A phenylalanine on a β-strand marks this site on the target, a DUF3299 domain-containing protein from a Gammaproteobacteria bacterium. The binder was a helical minibinder of 74 residues. All structures and binding outcomes here came from prediction, and none from experiment.

Target sequence: MSVKKSHGSLFRYINALTIFILFSFAMSFQAKAETGEKYKVIDWKDLVPASWRRPMIDPDPAEHHHVDTRSLASKLDKENIKLAGYMLPVKFTSNVVSEFILMPYLKHHVKTHTHHEPNQMIYVKLSQPLEVTNPYSPIWASGQLVLKSVDTPEGNTGYTLKKATTEEYLY

Starting binder: MTFEELSEKYQNSSNEILREALLFLFFNKNFSDDVDEAFEPFLEAMGISEDDEDIEEDYEAFKEVFEAYKEAKQ

The two are predicted to dock like this:
Amino acid sequence: MSVKKSHGSLFRYINALTIFILFSFAMSFQAKAETGEKYKVIDWKDLVPASWRRPMIDPDPAEHHHVDTRSLASKLDKENIKLAGYMLPVKFTSNVVSEFILMPYLKHHVKTHTHHEPNQMIYVKLSQPLEVTNPYSPIWASGQLVLKSVDTPEGNTGYTLKKATTEEYLY
Amino acid sequence: MTFEELSEKYQNSSNEILREALLFLFFNKNFSDDVDEAFEPFLEAMGISEDDEDIEEDYEAFKEVFEAYKEAKQ
């Protein structure tokens, strides 16, 4: 079977064929209306537990271990959240991104030898691939936040944002 | 090679410059066909000074990805 990325059953072929050309815009509306969920707007400080202290020793990435769950805000686990930040693509082909890290700052905003703490990095799994034309602009990311770490070439994220969507950040 | 093969080769490289070069070339459509002219905007996007001690190594890494990208684009 050569059909890739099946998005449904055979009865969806008829809907997709009939409507796809006229209102691809309508499919976006249905997806958002189908979730119907309210997202809580949070800030990067909300991801840091009040009791958590920054490690005294610089965590050299020479050895990666499990992210300490005490560094993560357990109250936010499985919550639907919305957070603004900068994207660092991790899974992409051409300018189409499926997974990225959300961070509060870009590299040129911090020293190159400074790593973000795991609780300041979110691994984002998009519900639909995103075509990106300006990767250096901030974005809003919305989805279900979970306390699941992901090891990436850029470091260990403390969180994952599932079924995520994005919105342009208006200055 | 194809854009998919470029992604597989470079996007998870342990060399940060190879990863960043791939990102730059995939996401910035308005750069010169001349690698030397494209390198300066790349440095600016990365926040790397032209006076950086590793500039020659960074150039060679950027050039490797740039040439592979140009071939894949054709």

Below, residues numbered above 74 are the target's and the rest are the binder's. Initially, Leu22, Leu23, Phe26 and Phe27 of helix 2 covered a largely nonpolar patch around Phe92, while Ser7 and Gln11 of helix 1 hydrogen-bonded to its backbone. Glu16 and Arg19 formed salt bridges with Lys107 and Glu154, respectively.

## Mutant 1: F3L+N12D+E20D

Phe3 grazed Thr93 and Ser94, Asn12 brushed Pro153, and Glu20 lay near the like-charged Glu154. Predicted affinity rose sharply, and this mutant became the running best. Asp12 formed a salt bridge with Lys91 and Asp20 with Lys107, although Asp20 remained near Glu154. Leu3 stayed marginal. Elsewhere, Arg19 gained a hydrogen bond to the Pro153 backbone and Asn28 to Tyr136, which Ala45 left. Pairing acids with the lysines probably helped, but no mutation was isolated.

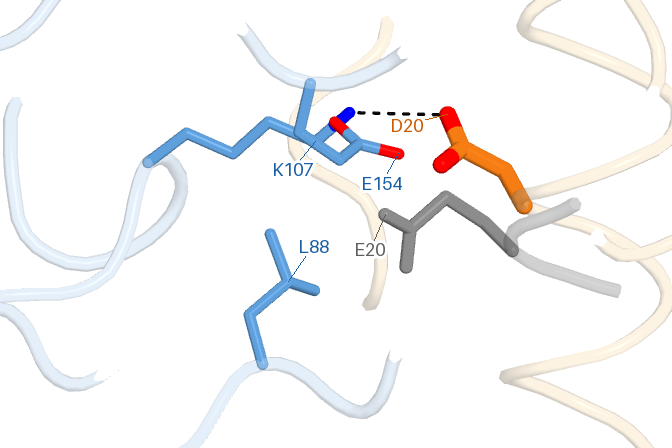
E20D beside target Leu88, Lys107 and Glu154, with the old side chain gray, the new one orange and target residues blue. The close-ups each come from a single predicted structure, whose polar contacts are dashed; the description keeps to bonds found in a majority of the models.

## Mutant 2: L3R+E4Q+S13N

Glu4 rested against Thr93, while Leu3 lightly touched Thr93 and Ser94, and Ser13 skimmed Pro153. Predicted affinity fell steeply, and the binder could not be placed reliably. These peripheral contacts did not explain so large a loss.

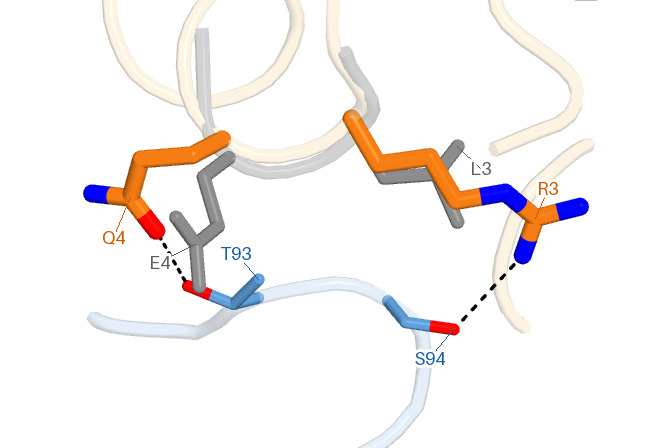
L3R and E4Q with target Thr93 and Ser94.

## Mutant 3: L23M+N28I

Leu23 lay against Pro89 and Phe92, and Asn28 against Tyr136, to which it hydrogen-bonded. A large fall in predicted affinity followed. Met23 kept the leucine's contacts and added Leu88, and the Ala45 backbone gained a hydrogen bond to Tyr136. Ile28 still touched that tyrosine but had no polar side chain to bond with it. This may have been the cost, though the methionine could also have contributed.

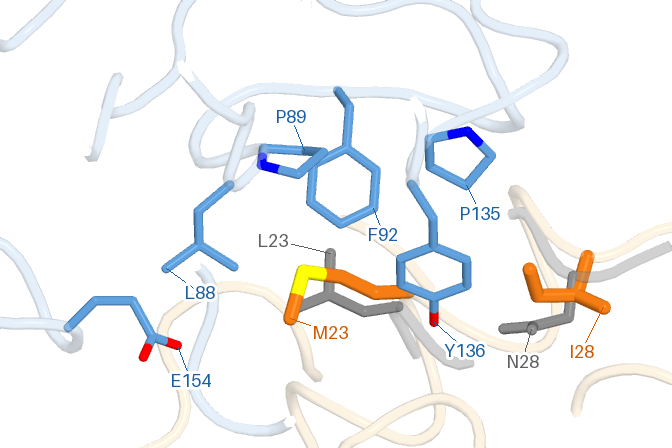
L23M and N28I among target Leu88, Pro89, Phe92, Pro135, Tyr136 and Glu154.

## Mutant 4: L23R+G47D

Leu23 contacted Pro89 and Phe92, and the loop residue Gly47 only just reached His108. Predicted affinity rose, making this the running best. Arg23 lay across Leu88, Pro89 and Phe92, hydrogen-bonded to the Pro89 backbone and formed a salt bridge with Glu154. Asp47 settled against His108, and Asp20 was no longer close to Glu154. Arginine plausibly suited this spot because its hydrocarbon stem can cover nonpolar surface while its charged tip reaches polar partners.

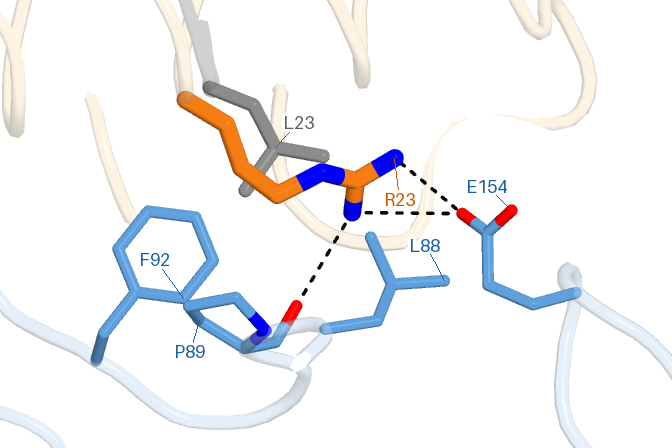
L23R with target Leu88, Pro89, Phe92 and Glu154.

## Mutant 5: E4Y+D12W+R23Y

Glu4 touched Thr93, Asp12 paired with Lys91, and Arg23 linked the nonpolar patch to Glu154. The mutant's predicted affinity fell far below the running best. Tyr4 made little contact, Trp12 met Thr152, Pro153 and the Val90 backbone, and Tyr23 lay against Pro89 and Tyr136. The aromatic contacts apparently could not replace the lost salt bridges, and Arg19 now sat near the like-charged Lys107.

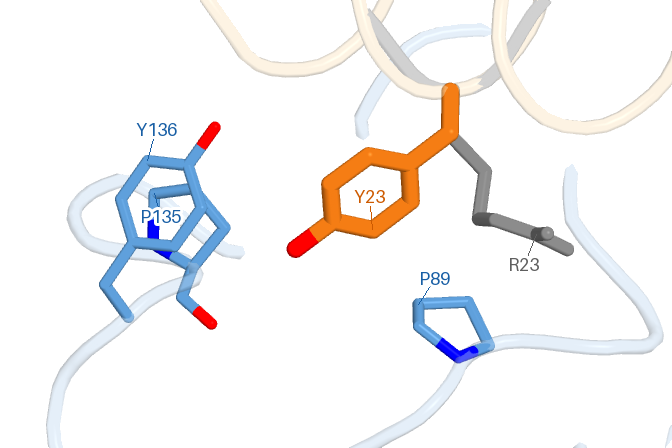
R23Y near target Pro89, Pro135 and Tyr136, with the old binder laid onto the new pose.

## Mutant 6: L22M+F26I+F27L

Leu22 touched Phe92, Phe26 spanned Phe92 to Ser94, and Phe27 nestled among Pro89, Phe92, Asn95, Val97, Val132 and Pro135. Predicted affinity fell substantially. Met22 kept Phe92, but Ile26 lost Thr93, and Leu27 lost Phe92 and both valines. The binder shifted, and Ser7 and Gln11 released the Phe92 backbone. The smaller aliphatic side chains probably filled this surface less well than the rings.

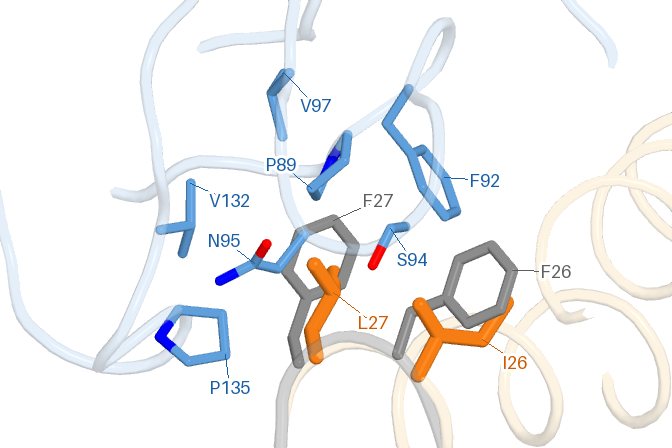
F27L and F26I with target Pro89, Phe92, Ser94, Asn95, Val97, Val132 and Pro135.

## Mutant 7: L22F+R23H+F27Y

Leu22, Arg23 and Phe27 all bordered Phe92, with Arg23 also reaching Glu154 and Phe27 the valines. The fall in predicted affinity was large, and no dependable binding mode emerged. Histidine is shorter than arginine and mostly uncharged, tyrosine would bring a hydroxyl into a largely nonpolar pocket, and Phe22 would add bulk. Any of these might have been responsible.

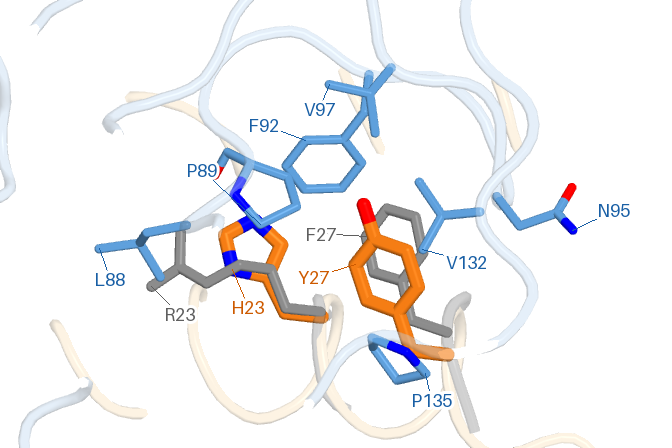
F27Y and R23H laid onto the earlier design's pose, with target Leu88, Pro89, Phe92, Asn95, Val97, Val132 and Pro135.

## Mutant 8: F31I+D33N

Neither Phe31 nor Asp33, both in a loop, touched the target consistently. Predicted affinity was essentially unchanged, and mutant 4 remained the running best. The replacements also made no lasting contact, which fitted the neutral result.

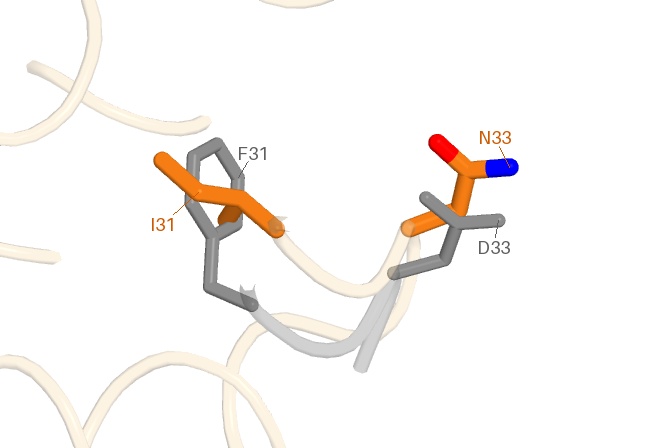
F31I and D33N, with no target residue close enough to draw.

## Mutant 9: F31I+M46E+D47G

Phe31 lay off the interface, Met46 in helix 3 grazed Lys107, His108 and Tyr136, and Asp47 leaned on His108. Predicted affinity rose, and all three mutations entered the running best. Glu46 formed a salt bridge with Lys107, the restored Gly47 mostly withdrew from His108, and Ile31 made no steady contact. The new charge pair was the likeliest cause, although it was not tested alone and Asp20 again approached Glu154.

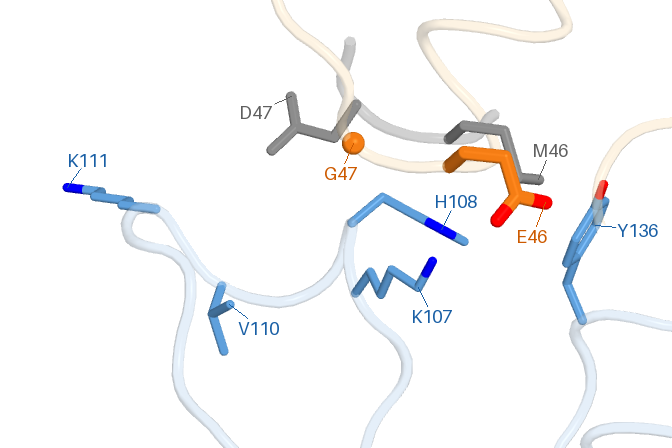
D47G and M46E near target Lys107, His108, Val110, Lys111 and Tyr136.

## Mutant 10: S7A+A45L+K73L

Ser7 hydrogen-bonded to the Phe92 backbone, the Ala45 backbone bonded to His108, and Lys73 lay outside the interface. Predicted affinity held level, so the mutations were not kept. Ala7 only brushed Phe92 and Thr93, Leu45 traded the His108 bond for contact with Tyr136, and Leu73 stayed clear. Either the lost bonds mattered little or the new packing offset them.

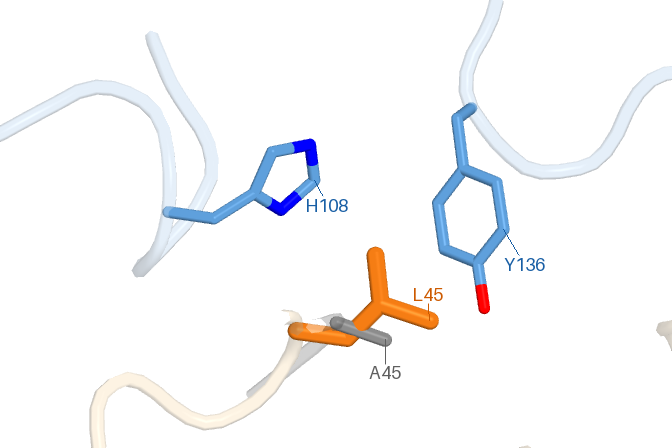
A45L with target His108 and Tyr136.

## Mutant 11: L3S+S7Y

Leu3 skimmed Ser94, and Ser7 bonded to the Phe92 backbone. There was no appreciable change in predicted affinity, and mutant 9 remained the running best. Ser3 left the interface, while Tyr7 lay along Lys91 and Phe92 and hydrogen-bonded to the Val90 backbone. Gln11 lost its hold on Phe92, and Arg23 its bond to Pro89, so gains and losses may have cancelled.

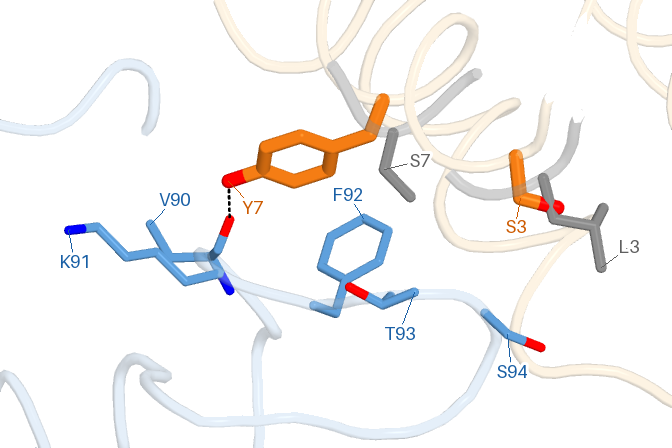
S7Y and L3S along target Val90 to Ser94.

## Mutant 12: L3H+R23I+F26H

Leu3 was at the fringe near Ser94, Arg23 reached Leu88, Pro89, Phe92 and Glu154, and Phe26 covered Phe92 to Ser94. Predicted affinity fell markedly. His3 made no steady contact, Ile23 kept only nonpolar contacts with Pro89 and Phe92, and His26 retained just Ser94. Ser7 also lost its hydrogen bond. Uncovering Phe92 and breaking the Glu154 salt bridge probably both contributed.

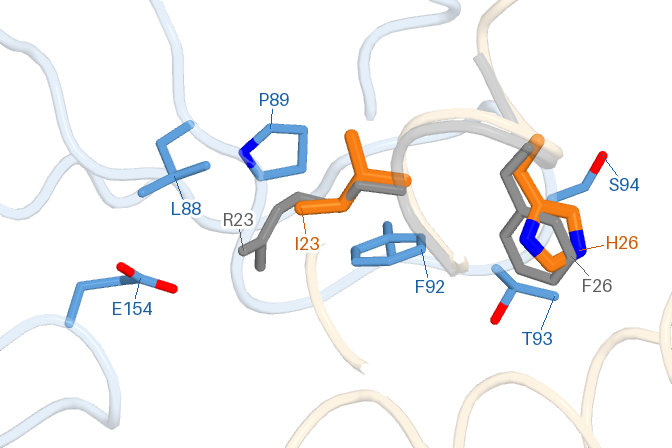
R23I and F26H with target Leu88, Pro89, Phe92, Thr93, Ser94 and Glu154.

## Mutant 13: S7H+E44D+A45I

Ser7 bonded to the Phe92 backbone, Glu44 grazed His108, and Ala45 bonded to His108 through its own backbone. Here predicted affinity fell. His7 and Ile45 preserved those bonds and added packing against Phe92 and Tyr136, respectively, while Asp44 stayed marginal. Gln11 lost Phe92 and Phe26 lost Thr93. Since mutant 11 had tolerated the same Gln11 loss, the contacts offered no clear explanation.

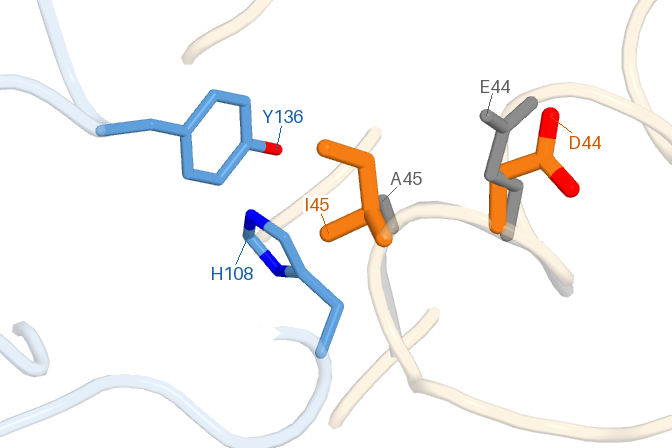
A45I and E44D near target His108 and Tyr136.

## Mutant 14: E4Q+R19Y+F26I

Glu4 lightly touched Thr93, Arg19 held Pro153 and paired with Glu154, and Phe26 lay over Phe92 to Ser94. The result was a steep fall in predicted affinity. Tyr19 moved to Leu88 and the Pro89 backbone, and Ile26 touched Phe92 and Asn95. Gln4 bonded to the Phe92 backbone, but Ser7 and Gln11 no longer did. Losing the Arg19 salt bridge and the Phe26 ring likely outweighed the new contacts.

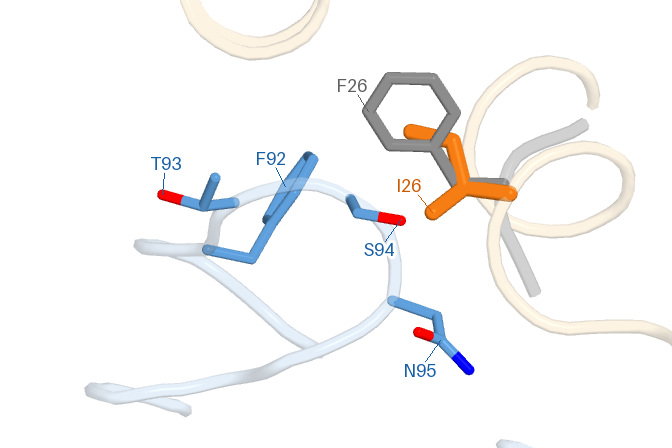
F26I beside target Phe92 to Asn95.

## Mutant 15: Q11F+R23D+F27W

Gln11 ran along Val90 to Phe92 and bonded to the Phe92 backbone, Arg23 paired with Glu154, and Phe27 occupied the pocket by Val97 and Val132. Predicted affinity fell heavily, leaving the binder's position uncertain. Phe11 could not form glutamine's hydrogen bond, Asp23 would probably repel Glu154, and Trp27 may have been too large, but their effects could not be separated.

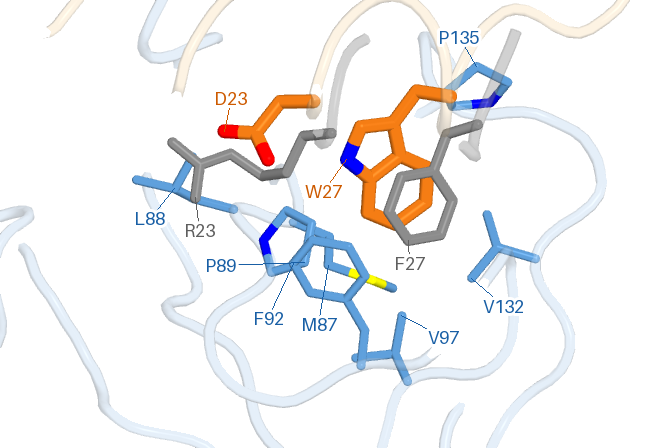
F27W and R23D with target Met87, Leu88, Pro89, Phe92, Val97, Val132 and Pro135.

## What the predictions favored

Mutant 9 was the best design overall, with a confidently modelled interface and a predicted affinity far above the start. It carried F3L+N12D+E20D+L23R+F31I+M46E.

Final binder: MTLEELSEKYQDSSNEILRDALRFLFFNKNISDDVDEAFEPFLEAEGISEDDEDIEEDYEAFKEVFEAYKEAKQ

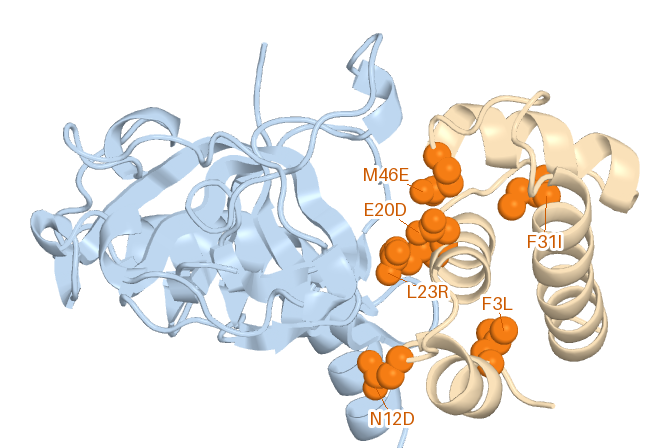
The final complex, with the target pale blue, the binder pale orange and side chains that differ from the start as orange spheres.

The predictions favored a nonpolar core around target Phe92, formed by binder Leu22, Phe26 and Phe27, with the last reaching Val97 and Val132. Around it they favored complementary charges: Arg19 and Arg23 toward Glu154, Asp12 toward Lys91, and Glu16, Asp20 and Glu46 toward Lys107. Gln11 at the strand backbone and Asn28 at Tyr136 supplied hydrogen bonds, while positions 7, 31 and 45 tolerated some changes.

Because mutations always came in groups, the warnings are inferences. The predictions argued against smaller, larger or more polar replacements for Phe27, against giving up Phe26 or the polar side chain of Asn28, and against removing the charges at positions 12, 19 and 23.